Side-chain swaps in a minibinder against FlgN

The starting design was an 88-residue helical minibinder that lay with its third helix along the helices of its target, the flagellar protein FlgN from a Marinimicrobia bacterium. All structures and changes in binding described here were predicted by computation, and none was observed in an experiment.

Target sequence: MSANNEYEKLLRILEEEIKGYETLVMILSKKQEAIIKGDVESLRQLVVDEQTLAKRIENIVKERNSLGLLLSNRRNRKAGVRLSELIEIAPENYKNLLQRVRYKLMSNLEQISRLNRENEYLLSFSIDFVRNMTQLIVGADVENVKIYNAKGHTFSPGENNKMLDYQI

Starting binder sequence: DDDDDDDDKKIAKKIIKALIKEIRKLGKEYDDEEVKKAVKAVEKPLKKLLKNGVNDPKLVEKLVELFRFYIRSKIAEVATKELEKYLK

Folding the sequences together gives this model.
């Protein structure tokens, strides 16, 4: 099997990885909108979509890493192989193609990192709210708070707004 | 009347137990300190809810989803670290 076939396979795998990250950027953007609006039902579906995507990306990355070890002669390496190393040893006709893929992946990384930071910041206010509600629920046996009104399944007014209106 | 409250408490317990099982599995799957810390931070209040009992399944579902979102944000951070290493 020729080295050209292996590099064609690497490019196909990396293009699948790029598509996966582009879908993840879309999911993270929708998560941000749902967090801001307090749309828990949308967040639930987005978590399912993200889990499915994460499994697909994980399988792609495993295949990519295995091929990278093969291409770089794995006897010389115990750690994973970087894309820059694969580009350096690649046949000349693949160097530019792999470099374009590297730039696309770098762009995906920047977008995902930014969205993750923003969403984590927004979610940290919600987690503090949830911790406060947990403490209230644990102590609420004395007062019969609305939280225990199972027949109406109602929350105190403004609870979802509090989760999303907080900024520090 | 009181029977409805008992049914809601059983449903709420099932929802909490399901998430606790899920996040423990995630904590084993990801060998990353930030994910492990996030799992512990979420598991602790969930165990308190389970121990003391809650009879509002809709509230519990909302809390569980927020905890799931927090854990998934930490996992996405791990994916970012791995991609960054690969691109160097």
């Amino acid at each position: 099997m020729s080295a050209n076939n292996e590099y064609e396979k690497l490019l196909r795998i990396l293009e699948e990885e790029i598509k996966g990250y582009e879908t993840l950027v879309m999911i993270l953007s929708k998560k941000q909108e749902a967090i801001i609006k307090g749309d828990v039902e949308s967040l639930r579906q987005l978590v399912v979509d993200e889990q499915t995507l994460a499994k697909r990306i994980e399988n792609i990355v495993k295949e990519r890493n295995s091929l990278g070890l093969l291409l770089s002669n794995r006897r010389n390496r115990k750690a994973g192989v970087r894309l820059s190393e694969l580009i350096e040893i690649a046949p000349e006709n693949y160097k530019n193609l792999l470099q374009r893929v590297r730039y696309k992946l770098m762009s995906n990384l920047e977008q995902i990192s930014r969205l993750n930071r923003e969403n984590e910041y927004l979610l940290s206010f919600s987690i503090d709210f949830v911790r406060n509600m947990t403490q209230l629920i644990v102590g609420a046996d004395v007062e019969n708070v609305k939280i225990y009104n199972a027949k109406g399944h109602t929350f105190s007014p403004g609870e979802n707004n509090k989760m999303l209106d907080y900024q520090i | 009347d009181d029977d409805d409250d008992d049914d809601d408490k059983k449903i709420a317990k099932k929802i909490i137990k399901a998430l606790i099982k899920e996040i423990r599995k995630l904590g084993k799957e990801y060998d990353d300190e930030e994910v492990k810390k996030a799992v512990k931070a979420v598991e602790k209040p969930l165990k308190k809810l389970l121990k003391n009992g809650v009879n509002d399944p809709k509230l519990v579902e909302k809390l569980v989803e927020l905890f799931r979102f927090y854990i998934r944000s930490k996992i996405a951070e791990v994916a970012t670290k791995e991609l960054e290493k690969y691109l160097k």

Near the beginning of that third helix, binder L63, L66, F67 and Y70 covered the target's S126, I127 and V130, while binder F69 reached target L43, V47 and L123. The helix then crossed a polar stretch around target E120 and ended with binder L83, Y86 and L87 among largely hydrophobic side chains. The second helix added contacts at target T134 and V138. Each step was compared with the current lead, the best design up to that point.

Step 1. The swap S73T changed a serine in the middle of the binder's third helix that only grazed target K31, N116, E120 and L123. The modelled interface improved, and this design became the current lead. The threonine rested against target E120. It keeps serine's hydroxyl and adds a methyl group, so it probably filled a little more space while still suiting the polar surroundings.

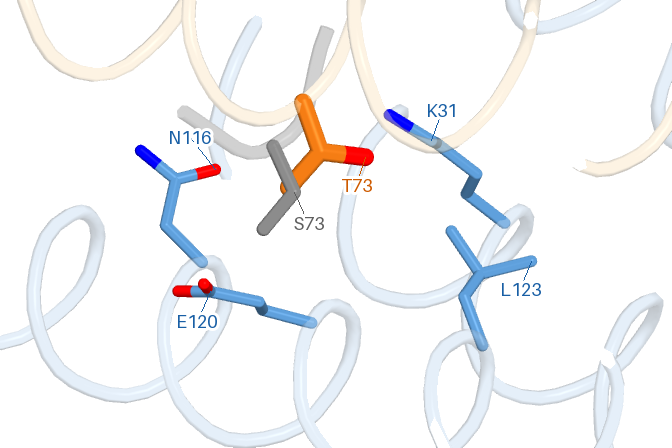
S73T beside target K31, N116, E120 and L123, with the old side chain in gray, the new one in orange and the target's residues in blue. Only one of the repeated predictions is pictured each time, with dashes for its possible hydrogen bonds; some don't hold up in repeat predictions, and the text doesn't count them.

Step 2. Binder L63, which lay against target V130, was shortened by the swap L63V. The calculation rated the result about the same, so leucine stayed. Valine still reached V130, which suggests that this hydrophobic contact did not need the longer side chain.

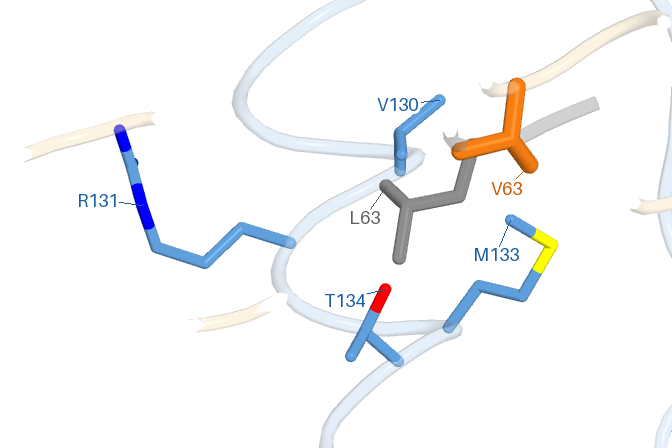
L63V with target V130, R131, M133 and T134.

Step 3. Y70R put an arginine in place of the binder tyrosine that leaned on target I127. The modelled interface deteriorated sharply, and the swap was dropped. Arginine formed a hydrogen bond to target S124, but the I127 contact was gone and the binder moved on the target. A charged tip was probably a poor exchange for a ring that covered hydrophobic surface.

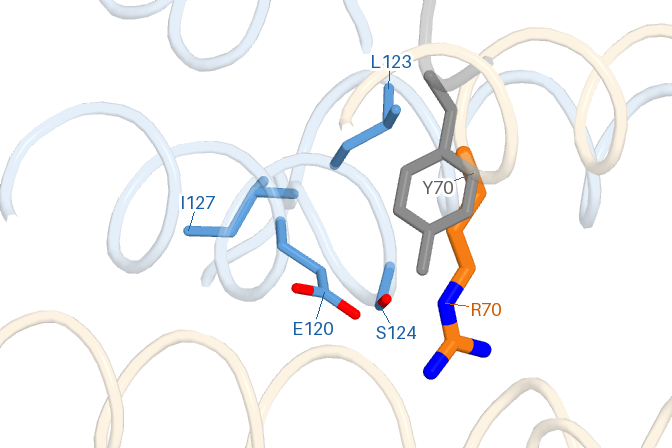
L63's helix neighbour further along, binder position 70, undergoing Y70R beside target E120, L123, S124 and I127.

Step 4. Toward the far end of the helix, binder L83 touched target Y21 and L109, and the swap here was L83Y. The calculation favored it, giving a new lead. Tyrosine kept both partners and extended to target I57 and V61, apparently occupying hydrophobic space that leucine had left open. Elsewhere, binder V42, L49 and Y70 gained contacts with target I127, V130 and S124, respectively, while binder N52 and T80 lost theirs with target V138 and L109. Some of the benefit may therefore have come from a wider resettling.

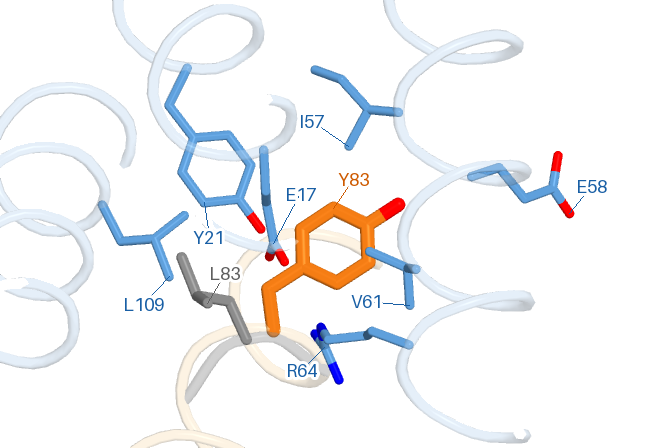
L83Y among target E17, Y21, I57, E58, V61, R64 and L109.

Step 5. K88N altered the binder's last residue, whose backbone made a hydrogen bond to target S84. This swap was disfavored by the calculation and was not kept. Asparagine made the same backbone bond, so the contacts did not explain the decline.

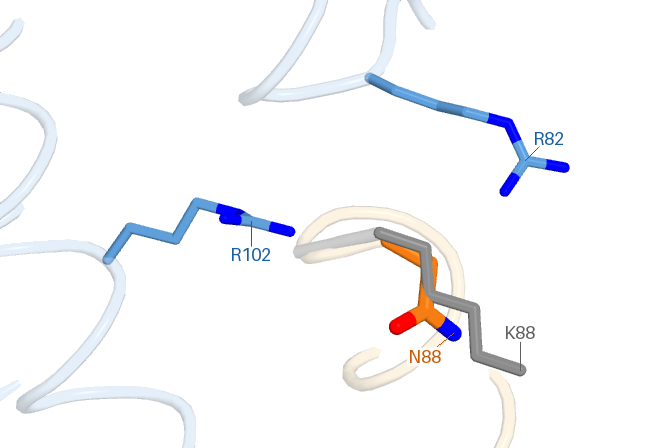
K88N near target R82 and R102.

Step 6. In the current lead, binder E65 lay against target R44 and formed a salt bridge with it. E65K reversed its charge. A large deterioration of the modelled interface followed, and glutamate was retained. Lysine hardly reached R44. Binder V42 and L49 also came away from target I127 and V130, although binder N52 regained target V138. The likely cause was that an attraction between opposite charges had become a repulsion between positive ones.

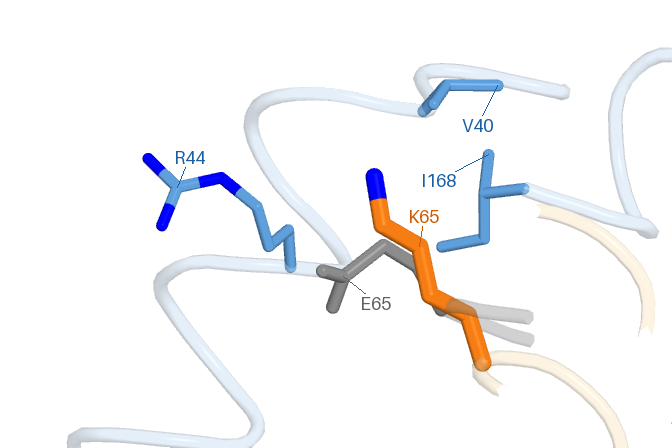
E65K with target V40, R44 and I168.

Step 7. L66Y and E84L were made together. Binder L66 had been touching target S126, and binder E84 had been touching target L109. The modelled interface improved, and both swaps passed into the new lead. The tyrosine spanned target V40, L43, L123 and S126, while the leucine kept the L109 contact with a nonpolar side chain. The polar middle changed too: binder T73 gained a hydrogen bond to target K31, and binder E77 gained one to target S113 and no longer sat close to the like charge of target E120. Wider coverage by the ring and a better match to L109 are both plausible reasons, but neither swap was tried alone, so the credit could not be divided.

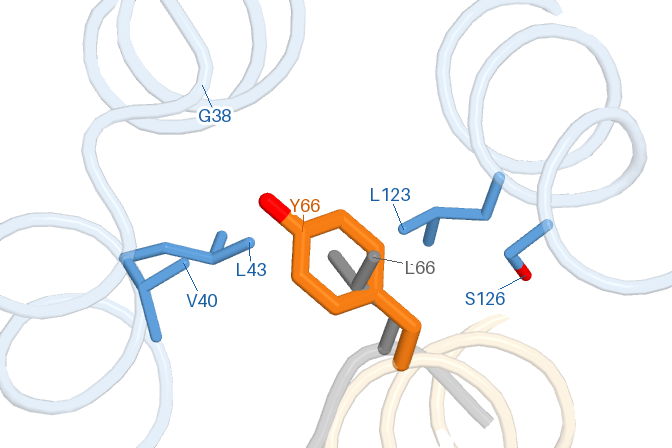
L66Y among target G38, V40, L43, L123 and S126.

Step 8. The swap A76S added a hydroxyl to a binder alanine that was only lightly in touch with target E50 and N116. The calculation disfavored the change, and alanine remained. Serine did make a hydrogen bond to N116. Binder E65 and T80 also gained contacts with target R44 and L109, while binder L49 lost target M133. Perhaps the new bond did not repay the cost of taking a hydroxyl out of water, or serine's weaker preference for a helix counted against it.

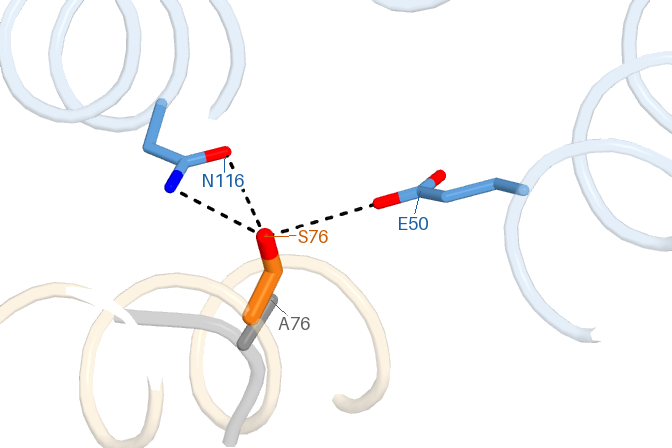
A76S near target E50 and N116.

Step 9. This step combined I11E with K88N. Binder I11, in the first helix, had no lasting contact with the target, and binder K88 had its backbone bond to target S84. The modelled interface was essentially unchanged, and neither swap was adopted. Glutamate likewise stayed clear of the target, and asparagine preserved the backbone bond. Since K88N alone had been disfavored, I11E may have offset it, but nothing in the contacts showed how.

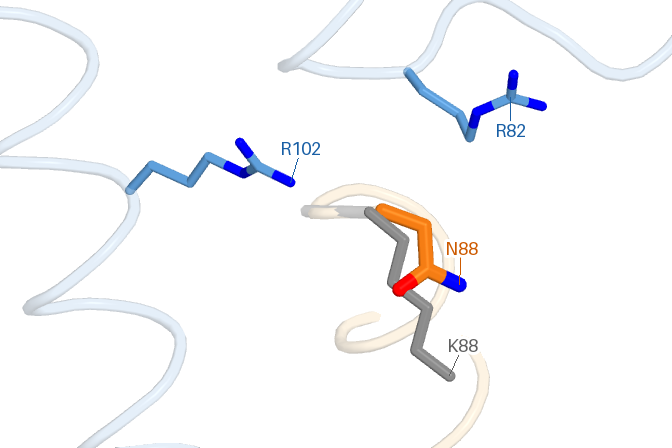
K88N, from the paired swap, near target R82 and R102.

Step 10. Y86E replaced a binder ring that nestled against target R64, V81, R82 and L83, at a position whose backbone was hydrogen bonded to that of target L83. The calculation had no clear preference, so tyrosine was kept. Glutamate gave up the ring's packing but formed a salt bridge with R64 and held the backbone bond. Binder T80 and L84 also picked up target L109 and M106. These gains may have roughly balanced the loss.

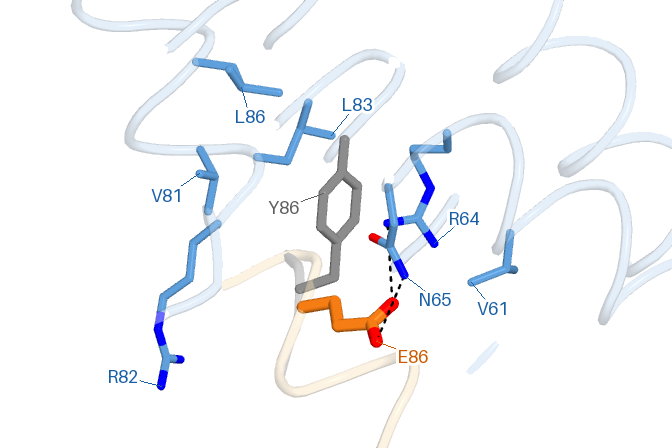
Y86E with target V61, R64, N65, V81, R82, L83 and L86.

Step 11. D1S changed the binder's first residue, an aspartate with no persistent partner on the target. The modelled interface held level, and the current lead stood. Serine found no partner either, as might be expected so far from the interface. A contact between binder T80 and target L109 appeared without any evident benefit.

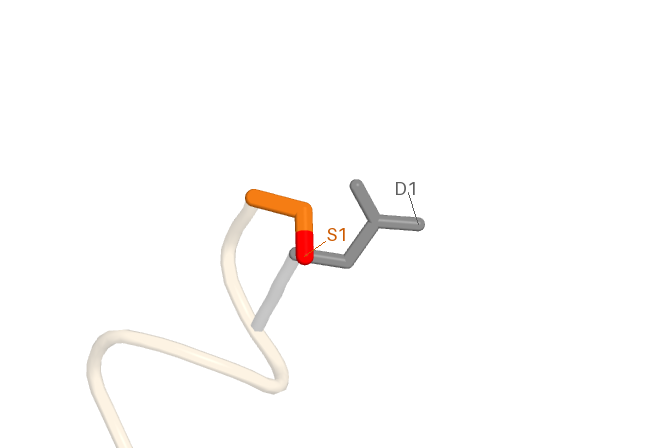
D1S, with no target residue near enough to be drawn.

Step 12. By now binder E77 was hydrogen bonded to target S113 and N116 and formed a salt bridge with target R117. The swap was E77K. The modelled interface deteriorated, so glutamate stayed. Lysine made a salt bridge with target E120 instead, leaving the former partners behind. Binder Y66 also lost target L43, while binder E65 drew closer to target R44. The new bridge, to a residue that binder K74 already served, probably could not replace the network that glutamate had organized.

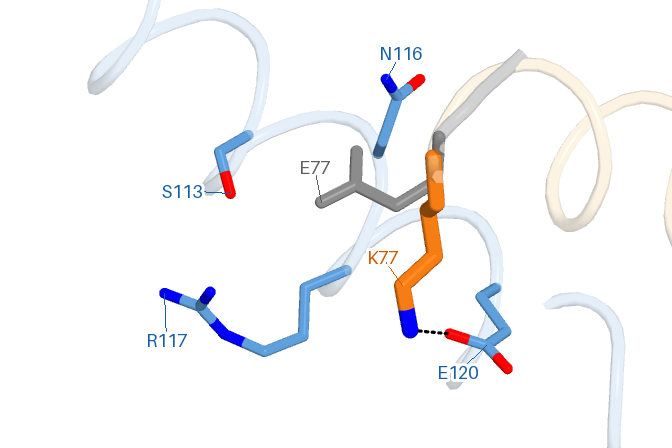
E77K beside target S113, N116, R117 and E120.

Step 13. Y86F removed the hydroxyl from the binder tyrosine that sat against target R64, V81, R82 and L83. The calculation found little difference, and the swap was not carried forward. Phenylalanine kept those contacts and the backbone bond and added target L86, while binder L87 lost touch with target L83. The hydroxyl thus seemed dispensable. Tyrosine, phenylalanine and glutamate all fared similarly here, and all shared the backbone bond, which may have been the position's steadiest contribution.

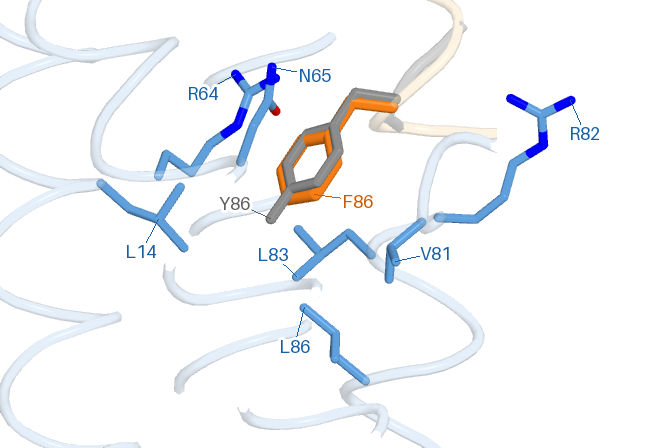
Y86F among target L14, R64, N65, V81, R82, L83 and L86.

Step 14. Binder Y70 now lay across target E120, L123, S124 and I127, and Y70M exchanged it for a flexible, nonpolar side chain. The modelled interface neither improved nor deteriorated appreciably, leaving tyrosine in the lead. Methionine covered the same residues, though the binder settled somewhat differently. Binder L59 and K62 gained contacts around target V130, while binder V42, K48 and L49 lost contacts along that target helix. Set beside the arginine result, this suggested that the position needed uncharged, hydrophobic bulk, with or without a ring.

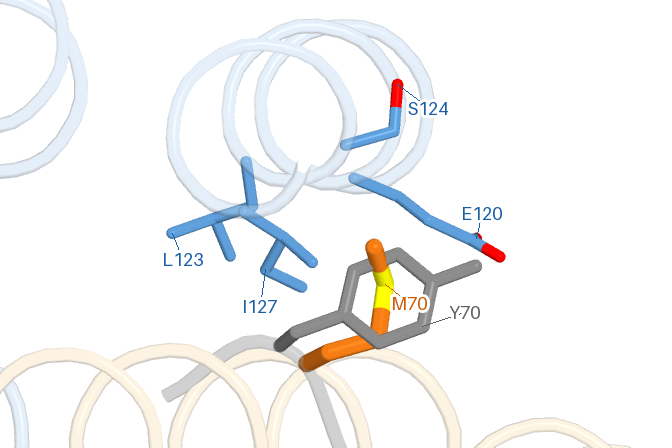
Y70M with target E120, L123, S124 and I127.

Step 15. L87K placed a charge where the binder's leucine sat among target L83, L105 and M106, its backbone hydrogen bonded to target R102. The calculation strongly disfavored it, and leucine was retained. The binder took up a different position on the target, with the lysine merely brushing target R82, S84 and E85. Burying a charge in that hydrophobic patch was probably too costly, and leucine may have been anchoring this end of the helix.

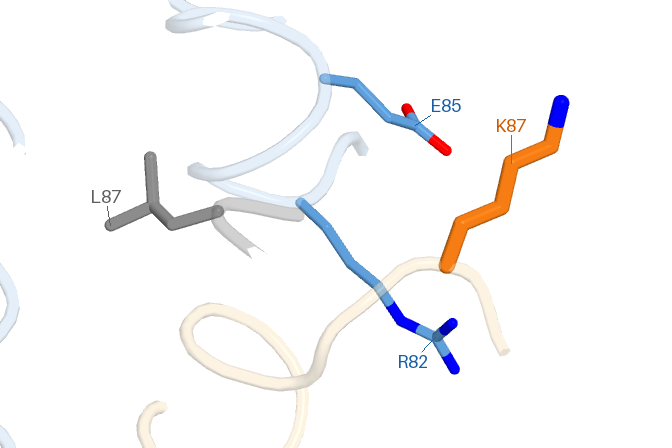
L87K near target R82 and E85, with the old binder superimposed on the new pose.

The best design overall came from step 7 and carried S73T, L83Y, L66Y and E84L. The calculation favored it by a wide margin over the starting design and predicted its interface with confidence.

Final binder sequence: DDDDDDDDKKIAKKIIKALIKEIRKLGKEYDDEEVKKAVKAVEKPLKKLLKNGVNDPKLVEKLVEYFRFYIRTKIAEVATKEYLKYLK

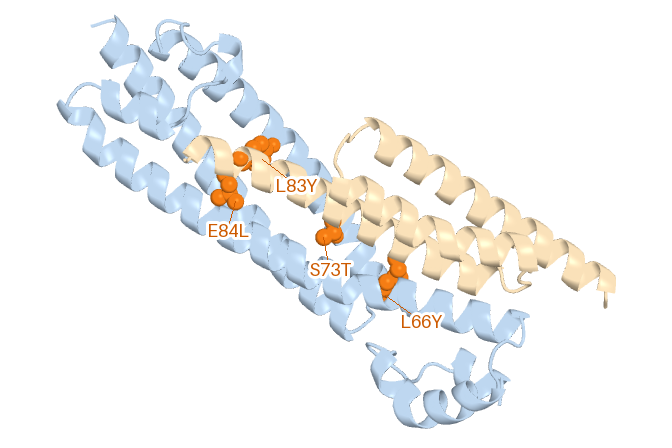
The whole final complex, with the target in pale blue, the binder in pale orange and the side chains that differ from the start as orange spheres.

For this target, the predictions favored a long helix with hydrophobic contacts at both ends and matched polar groups between them. At one end, binder position 70 needed tyrosine or methionine over target L123 and I127, alongside the rings of binder F67 and F69, while leucine or valine served at binder 63. At the other, tyrosine at binder 83 reached target Y21, I57, V61 and L109, and leucine at binder 87 met target L83, L105 and M106. Tyrosine at binder 66 and leucine at binder 84 were favored as a pair. Binder 86 accepted either a ring or glutamate, with its backbone bond intact.

Among the polar contacts, the predictions favored glutamate at binder 65 facing target R44, glutamate at binder 77 facing target S113, N116 and R117, and threonine at binder 73 near target K31 and E120. The swaps to avoid were those that put a positive charge at binder 65, 70, 77 or 87 and, less severely than most of those, serine at 76 or asparagine alone at 88. A new hydrogen bond or salt bridge was no guarantee of better predicted binding, particularly when it displaced contacts that already suited the target.